The target is a bacterial uridine kinase.

Target sequence: MSTGHMSTEQNSGDVHLDLTLPPGEPLAGPWRPLSITDLAAQLLAPALEAQATRCVLAVDGRGGAGTSTLAARIAAAVPAAVLIATDDLAWNEPMFGWSDLALEHVLAPYRAGEDVSFRPPAWERHGRDGVIEVARTTPLLVLEGTGAAQRALVEHLDAVVWVQSDGPTAERLGLARDVAAGTNGDEAAATAFWHEWMAHENPFLDADRPWERADLVVAGTRDLSPEEEAEPDERVLVAQPPARERT

Starting minibinder: MEELRRVIREMLDAARELHEKNPEAYEKVHAQLSKYPNPAAKEIVALIDAYARGEIEKEEAVEKIIEIVKATGHEKFLLLFFRNIVELLKKELQ

Backbone model:
């Protein structure tokens, strides 16, 4: 026995997921398990074929989808990556109007092979210490968060992952996290803030549709089946983006 | 594997050349590379530095780097990493 017993279903590769998605976002599938290392390798393969020396990966998804968790796992699994959260850029701009800041001060200089050291003006105004830093020796830059693959940024990205999540589960777990952290007050206040955020995020995503630019889709926040909970592993479920209608 | 070996040799050659021609620029690049916390990255950077300083022979450095690459399972990422280093070293040589 080479590696022990694997379930016949997992060896066939196809997994079905029931995800409740907003209108207009197509469900991806079929889903197959993939290690984080293999996921990163697949995402980097086209850049390597093109002889790239630096690569920008966007990990995009709806609020609560798990983009930050997936991005952190990718960055930790490879020897040299830098992770930038869109939330750090969004603090300085209208909720989803931060693309010019990202382009001018982070993506353009990084792709030109320059060191990035950028203190956003709002960090100065609010007394937040530090800078956004990306050394020119950085082979992989991971940008994560809602809007990471927005249309204004896509020409500066080498690979795009859309994290597709179950809406009700992402809301429930996201609210529980906010309440536990006390970030937005008690449960009622956190719920109100979540809905106010979604009132801005939903129209943005309906118009921008970042999932249409994904190279791969990763299953994010969802209710796990008893089988999934009983046998957790270091893999993620990955799908090809839904096929576009032929012309 | 042939592409990986070729890039590693190119990287080592560029590192020694920069160390000889412009030691100050070499030390700046080395300092940036030394900041990666990953153990495999640290070991690879140390081997590049040892070769650049003449402390080991080129084929010894190549084989040791190859063994690290095989042990990590990150061949594609490390190829990207090595290409990035080659580009930076050659830019400093201009």
């Amino acid at each position: 026995m080479s590696t022990g017993h694997m379930s016949t279903e997992q060896n066939s590769g196809d997994v079905h997921l029931d995800l409740t998605l907003p209108p207009g976002e197509p469900l991806a599938g079929p889903w197959r398990p993939l290690s984080i290392t293999d996921l990163a390798a697949q995402l980097l393969a086209p850049a390597l074929e093109a002889q790239a020396t630096r690569c920008v990966l966007a990990v995009d998804g709806r609020g609560g989808a798990g983009t930050s968790t997936l991005a952190a796992r990718i960055a930790a699994a490879v020897p040299a990556a830098v992770l930038i959260a869109t939330d750090d850029l969004a603090w300085n701009e209208p909720m989803f109007g931060w693309s010019d800041l990202a382009l001018e001060h982070v993506l353009a200089p990084y792709r030109a092979g320059e060191d990035v050291s950028f203190r956003p003006p709002a960090w100065e105004r609010h007394g937040r210490d530090g800078v956004i830093e990306v050394a020119r020796t950085t082979p992989l830059l991971v940008l994560e968060g809602t809007g990471a693959a927005q249309r204004a940024l896509v020409e500066h990205l080498d690979a795009v992952v859309w994290v597709q999540s179950d809406g009700p589960t992402a809301e429930r777990l996201g609210l529980a996290r906010d309440v536990a952290a006390g970030t937005n007050g008690d449960e009622a206040a956190a719920t109100a803030f979540w809905h106010e955020w979604m009132a801005h995020e939903n129209p943005f995503l309906d118009a921008d549709r970042p999932w249409e630019r994904a190279d791969l889709v990763v299953a994010g926040t969802r209710d796990l089946s008893p089988e999934e909970e009983a046998e957790p592993d270091e893999r993620v479920l990955v799908a090809q983006p839904p096929a576009r209608e032929r012309t | 594997m042939e592409e990986l070996r070729r890039v590693i040799r190119e990287m080592l050659d560029a590192a020694r050349e920069l160390h000889e021609k412009n030691p100050e620029a070499y030390e700046k690049v080395h300092a940036q590379l030394s900041k990666y916390p990953n153990p495999a990255a640290k070991e690879i950077v140390a081997l590049i530095d040892a070769y650049a300083r003449g402390e080991i022979e080129k084929e010894e450095a190549v084989e040791k780097i190859i063994e690290i690459v095989k042990a990590t399972g990150h061949e594609k990422f490390l190829l990207l990493f090595f290409r990035n280093i080659v580009e930076l070293l050659k830019k400093e040589l201009q």

All structures and binding outcomes here are computed predictions that await experimental testing.

Q: Binder Asn84 hydrogen-bonds to target Thr53's backbone, and binder Glu87 salt-bridges target Arg54. Is it true that Asn84His+Glu87Lys binds more poorly than the starting baseline?

A: Yes, predicted binding is far weaker. No reliable pose emerges, though lysine may repel target Arg54.

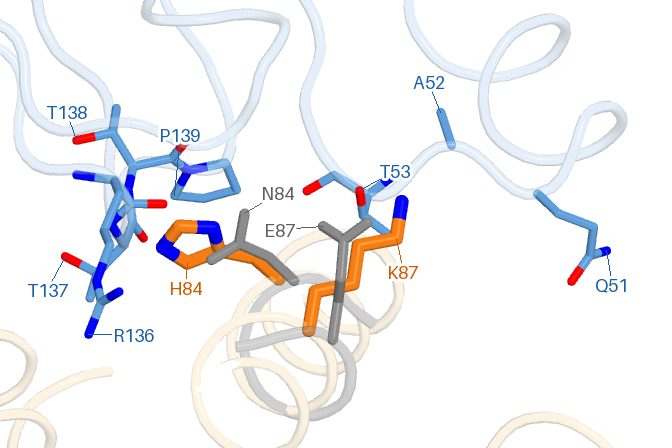
Asn84His+Glu87Lys overlaid on the baseline pose near target Thr53 and Thr137, with old side chains gray, new ones orange and target residues blue. Only one of the repeated predictions is pictured each time, with dashes for its possible hydrogen bonds; the description keeps to bonds found in a majority of the models.

Q: Binder Leu80 rests against target Leu48 and Pro139, and binder Asn84 against target Thr137. Would I regret ordering Leu80Lys+Asn84Arg?

A: Probably; modelled binding gets much worse, with no dependable placement. Long, positive side chains may suit this partly nonpolar patch poorly.

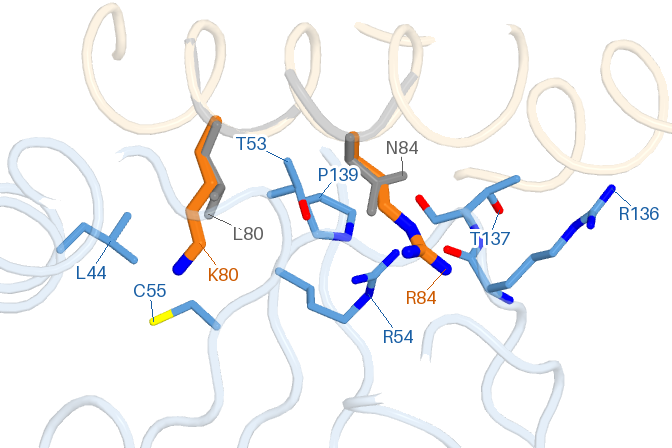
Leu80Lys+Asn84Arg overlaid on the baseline pose near target Arg54 and Pro139.

Q: Binder Asn84 and Glu87 both hydrogen-bond to target Thr53. What happens with Asn84Tyr+Glu87Lys?

A: Predicted binding drops sharply. The pose is uncertain, so tyrosine's bulk and the charge reversal are only suspects.

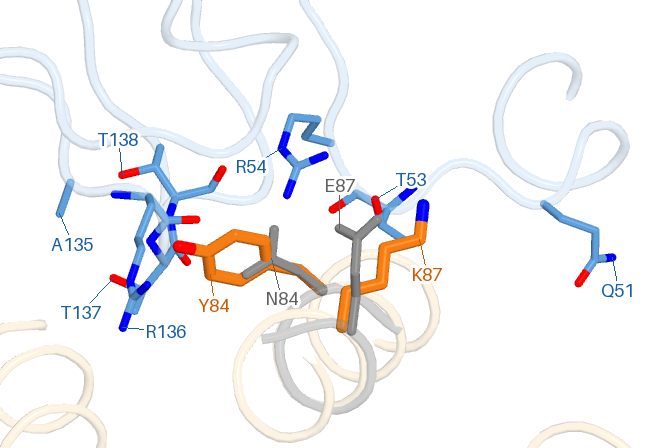
Asn84Tyr+Glu87Lys overlaid on the baseline pose near target Thr53 and Arg54.

Q: Binder Leu79 touches target Leu48, while binder Asn84 bonds to target Thr53. Does Leu79Ile+Asn84Thr enhance binding?

A: No, it reduces predicted binding. Binder Ile79 makes no lasting contact, and Thr84 keeps only target Thr137. Threonine may be too short for the backbone hydrogen bond.

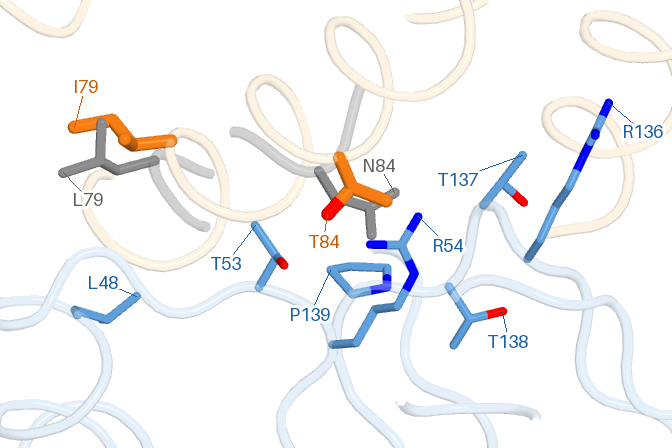
Leu79Ile+Asn84Thr near target Leu48, Thr53 and Thr137.

Q: Binder Asn84 and Glu87 engage target Thr53 and Arg54, respectively. A colleague thinks Asn84Phe+Glu87Gln weakens binding. Do you agree?

A: Yes, this candidate is predicted to bind far worse and finds no convincing pose. Phenylalanine cannot replace asparagine's side-chain hydrogen bond, which may contribute.

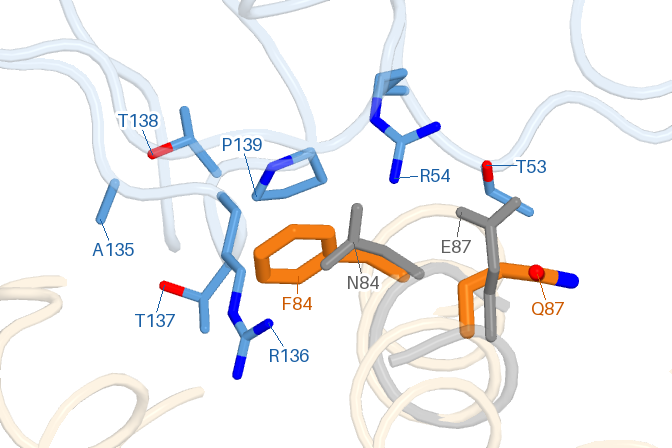
Asn84Phe+Glu87Gln overlaid on the baseline pose near target Thr53 and Arg54.

Q: The binder's loop residue His74 contacts target Thr37, Ala77 and Pro79, and its helical Leu88 lies against target Arg136 and Thr137. Is His74Phe+Leu88Asp an order I'd regret?

A: No, it improves predicted binding and becomes the baseline. Binder Phe74 nestles among target Thr37, Ala40, Val78 and Pro79. Binder Asp88 and Lys35 gain salt bridges to target Arg136 and Glu133, respectively, while binder Gln32 loses its contacts. Charge pairing and nonpolar packing could each help, but neither substitution is tested alone.

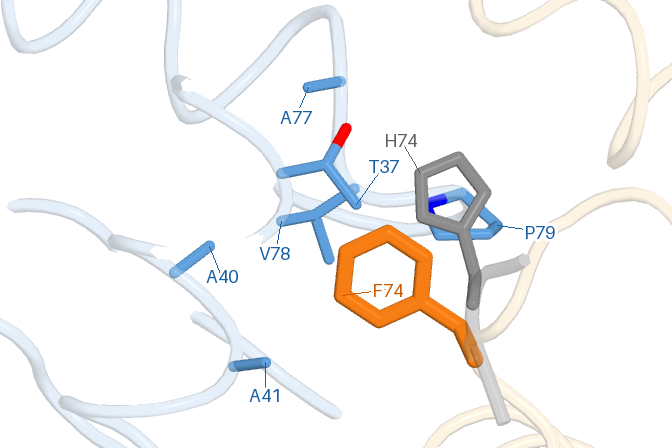
His74Phe near target Thr37, Ala40 and Pro79.

Q: On the binder's last helix, Leu78 meets target Pro79, and Phe81 covers target Ala80, Thr137 and Pro139. What happens if we choose Leu78Gln+Phe81Asp?

A: Computed binding gets much weaker. The glutamine still reaches target Pro79, but the aspartate retains only Pro139. Burying polar groups against these prolines is probably costly.

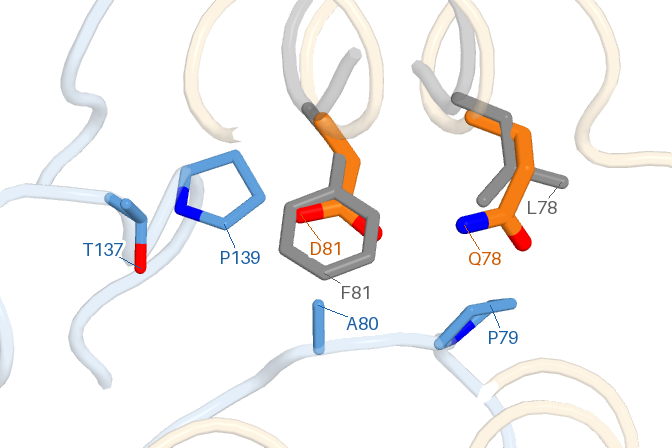
Leu78Gln+Phe81Asp near target Pro79 and Pro139.

Q: Binder loop residue Tyr36 hydrogen-bonds to target Thr137 and Thr138, while binder Phe77 contacts target Leu44, Val78, Pro79, Pro139 and Leu140. Does Tyr36His+Phe77Leu strengthen binding?

A: No, predicted binding is about the same, so the baseline stays. Binder His36 keeps its packing without the hydrogen bonds, and Leu77 meets target Leu48, Pro139 and Leu140. A smaller hydrophobic residue apparently serves this patch.

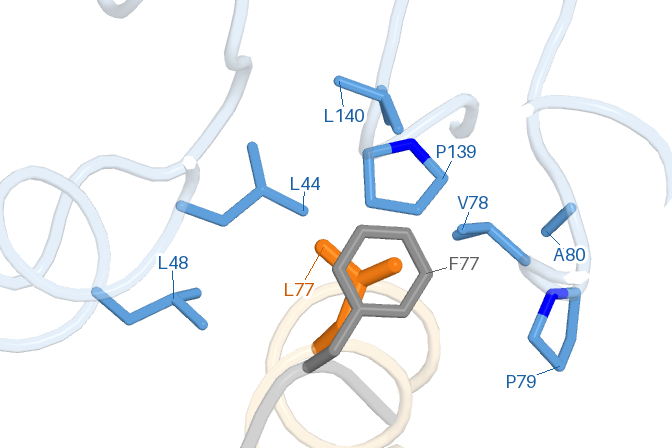
Phe77Leu near target Leu48, Pro139 and Leu140.

Q: Binder Tyr36 also leans on target Ala80 and Thr138, and binder Asp88 pairs with target Arg136. Is Tyr36Ser+Asp88Glu a poorer binder, as a colleague suspects?

A: Yes, it is predicted to be weaker. The glutamate preserves the salt bridge, but the serine only grazes target Ala80. Losing the ring's packing is the likelier cause.

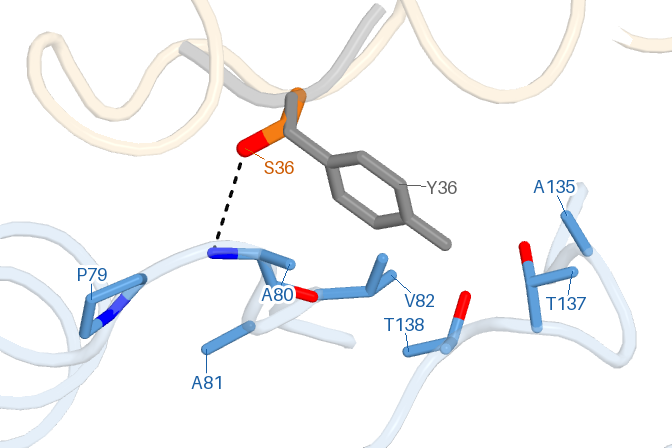
Tyr36Ser near target Ala80 and Thr138.

Q: In the baseline, binder Lys76 salt-bridges target Glu49, and binder Phe77 occupies the hydrophobic patch. Would I regret choosing Lys76Ser+Phe77Lys?

A: Probably; expected binding falls steeply. The serine touches target Leu48 without a salt bridge, and the new lysine reaches only target Leu44 and Leu48. Placing a charge among nonpolar residues plausibly explains much of the loss.

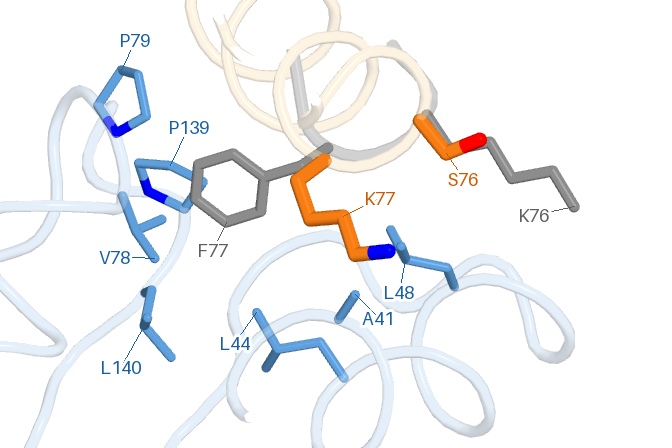
Lys76Ser+Phe77Lys near target Leu44 and Leu48.

Q: Binder Phe81 spans target Ala80, Thr137 and Pro139, while binder Asn84 now bonds to the backbones of target Thr53 and Thr137. What does Phe81Thr+Asn84His do to binding?

A: It weakens in the prediction. The threonine loses target Thr137, and the histidine bonds to target Thr53 and Arg54 but no longer to Thr137. Histidine's new contacts may not repay the missing aromatic packing.

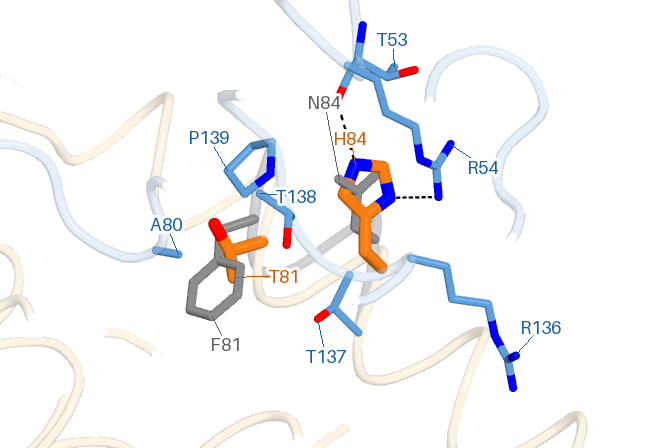
Phe81Thr+Asn84His near target Thr53, Arg54 and Thr137.

Q: Binder Phe77 sits among target Leu44, Val78 and Pro139, and binder Leu80 touches target Leu48 and Thr53. Does Phe77Ile+Leu80Val enhance binding?

A: Yes, it enhances predicted binding, and both substitutions join the baseline. The isoleucine contacts target Leu48, Val78 and Pro139, and the valine contacts target Thr53 and Pro139. Binder Tyr36 also reaches target Val82. Compact hydrophobic side chains may let the helix settle more snugly.

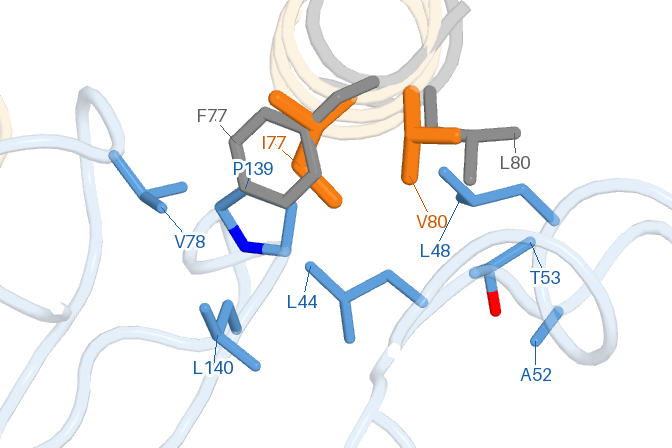
Phe77Ile+Leu80Val near target Leu48, Val78 and Pro139.

Q: Binder Ala40 just brushes target Pro79, and binder Phe81 still covers target Ala80, Thr137 and Pro139. Is it true that Ala40Leu+Phe81Tyr binds less well?

A: No, computed binding is comparable, and the baseline stands. Both new residues keep their predecessors' contacts, suggesting that the ring at binder position 81 tolerates a hydroxyl.

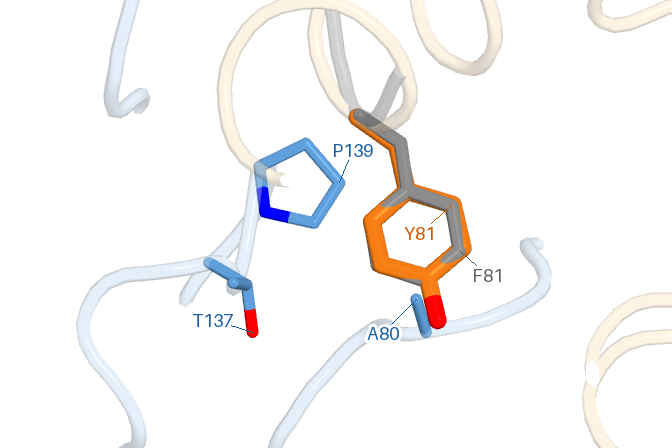
Phe81Tyr near target Ala80, Thr137 and Pro139.

Q: Binder Phe74 contacts target Thr37, Ala40, Val78 and Pro79, while binder Lys91 lies near the similarly charged target Arg136. Would ordering Phe74His+Lys91Arg be a cause for regret?

A: Not really; predicted binding is roughly unchanged, and the baseline is kept. The histidine retains target Thr37 and Val78, while the arginine touches target Arg136, still facing a like charge. Phenylalanine therefore seems dispensable here.

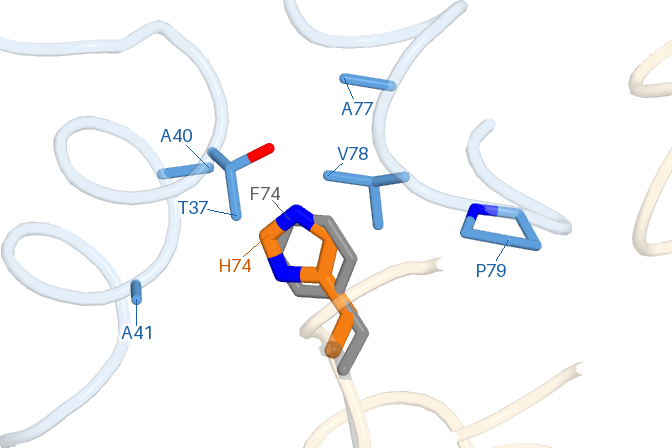
Phe74His near target Thr37 and Val78.

Q: Binder Val80 touches target Thr53 and Pro139, and binder Glu87 pairs with target Arg54. What happens if we go with Val80Ala+Glu87Trp?

A: Modelled binding hardly changes, so the candidate is not adopted. The alanine keeps only target Thr53, and the tryptophan trades the salt bridge for packing against target Arg136. Binder Lys76 regains its bridge to target Glu49, perhaps offsetting the losses.

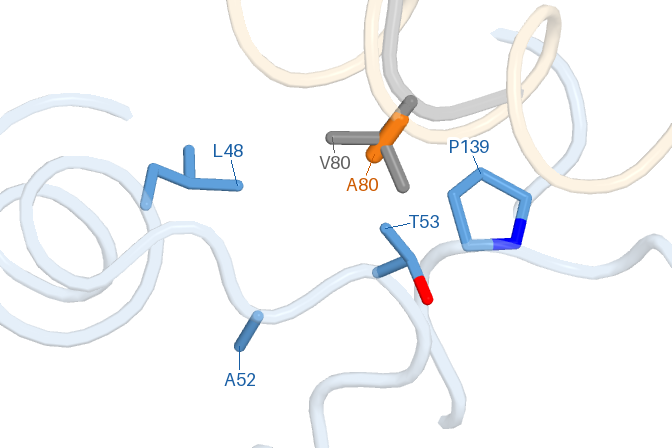
Val80Ala near target Thr53 and Pro139.

The best design carries His74Phe+Phe77Ile+Leu80Val+Leu88Asp and is predicted to bind far better than the start, with a confidently modelled interface.

Final sequence: MEELRRVIREMLDAARELHEKNPEAYEKVHAQLSKYPNPAAKEIVALIDAYARGEIEKEEAVEKIIEIVKATGFEKILLVFFRNIVEDLKKELQ

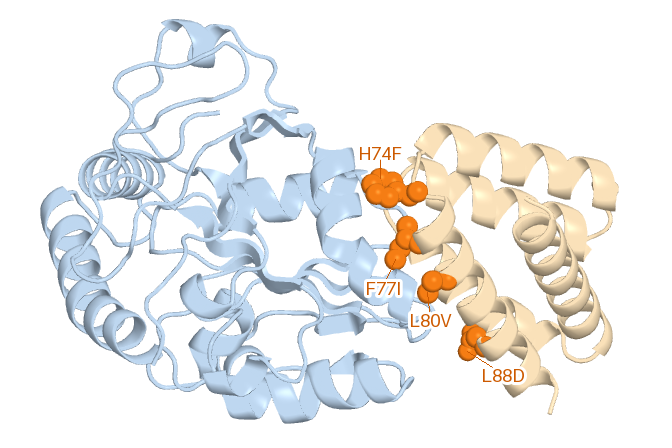
The final complex, with the target pale blue, the binder pale orange and substituted side chains as orange spheres.

The predictions favor a hydrophobic binder face against target Leu48, Val78, Pro79 and Pro139: compact nonpolar residues at binder positions 77 and 80, leucine at 78, and rings at 36, 74 and 81. Around that face, they favor binder Asn84 for backbone hydrogen bonds and Asp88 opposite target Arg136, while the salt bridge from binder Glu87 appears replaceable. They disfavor charges at binder positions 77, 80 and 81, serine at 36, lysine at 87, and replacing Asn84. Because every candidate pairs two substitutions, these individual preferences remain inferences.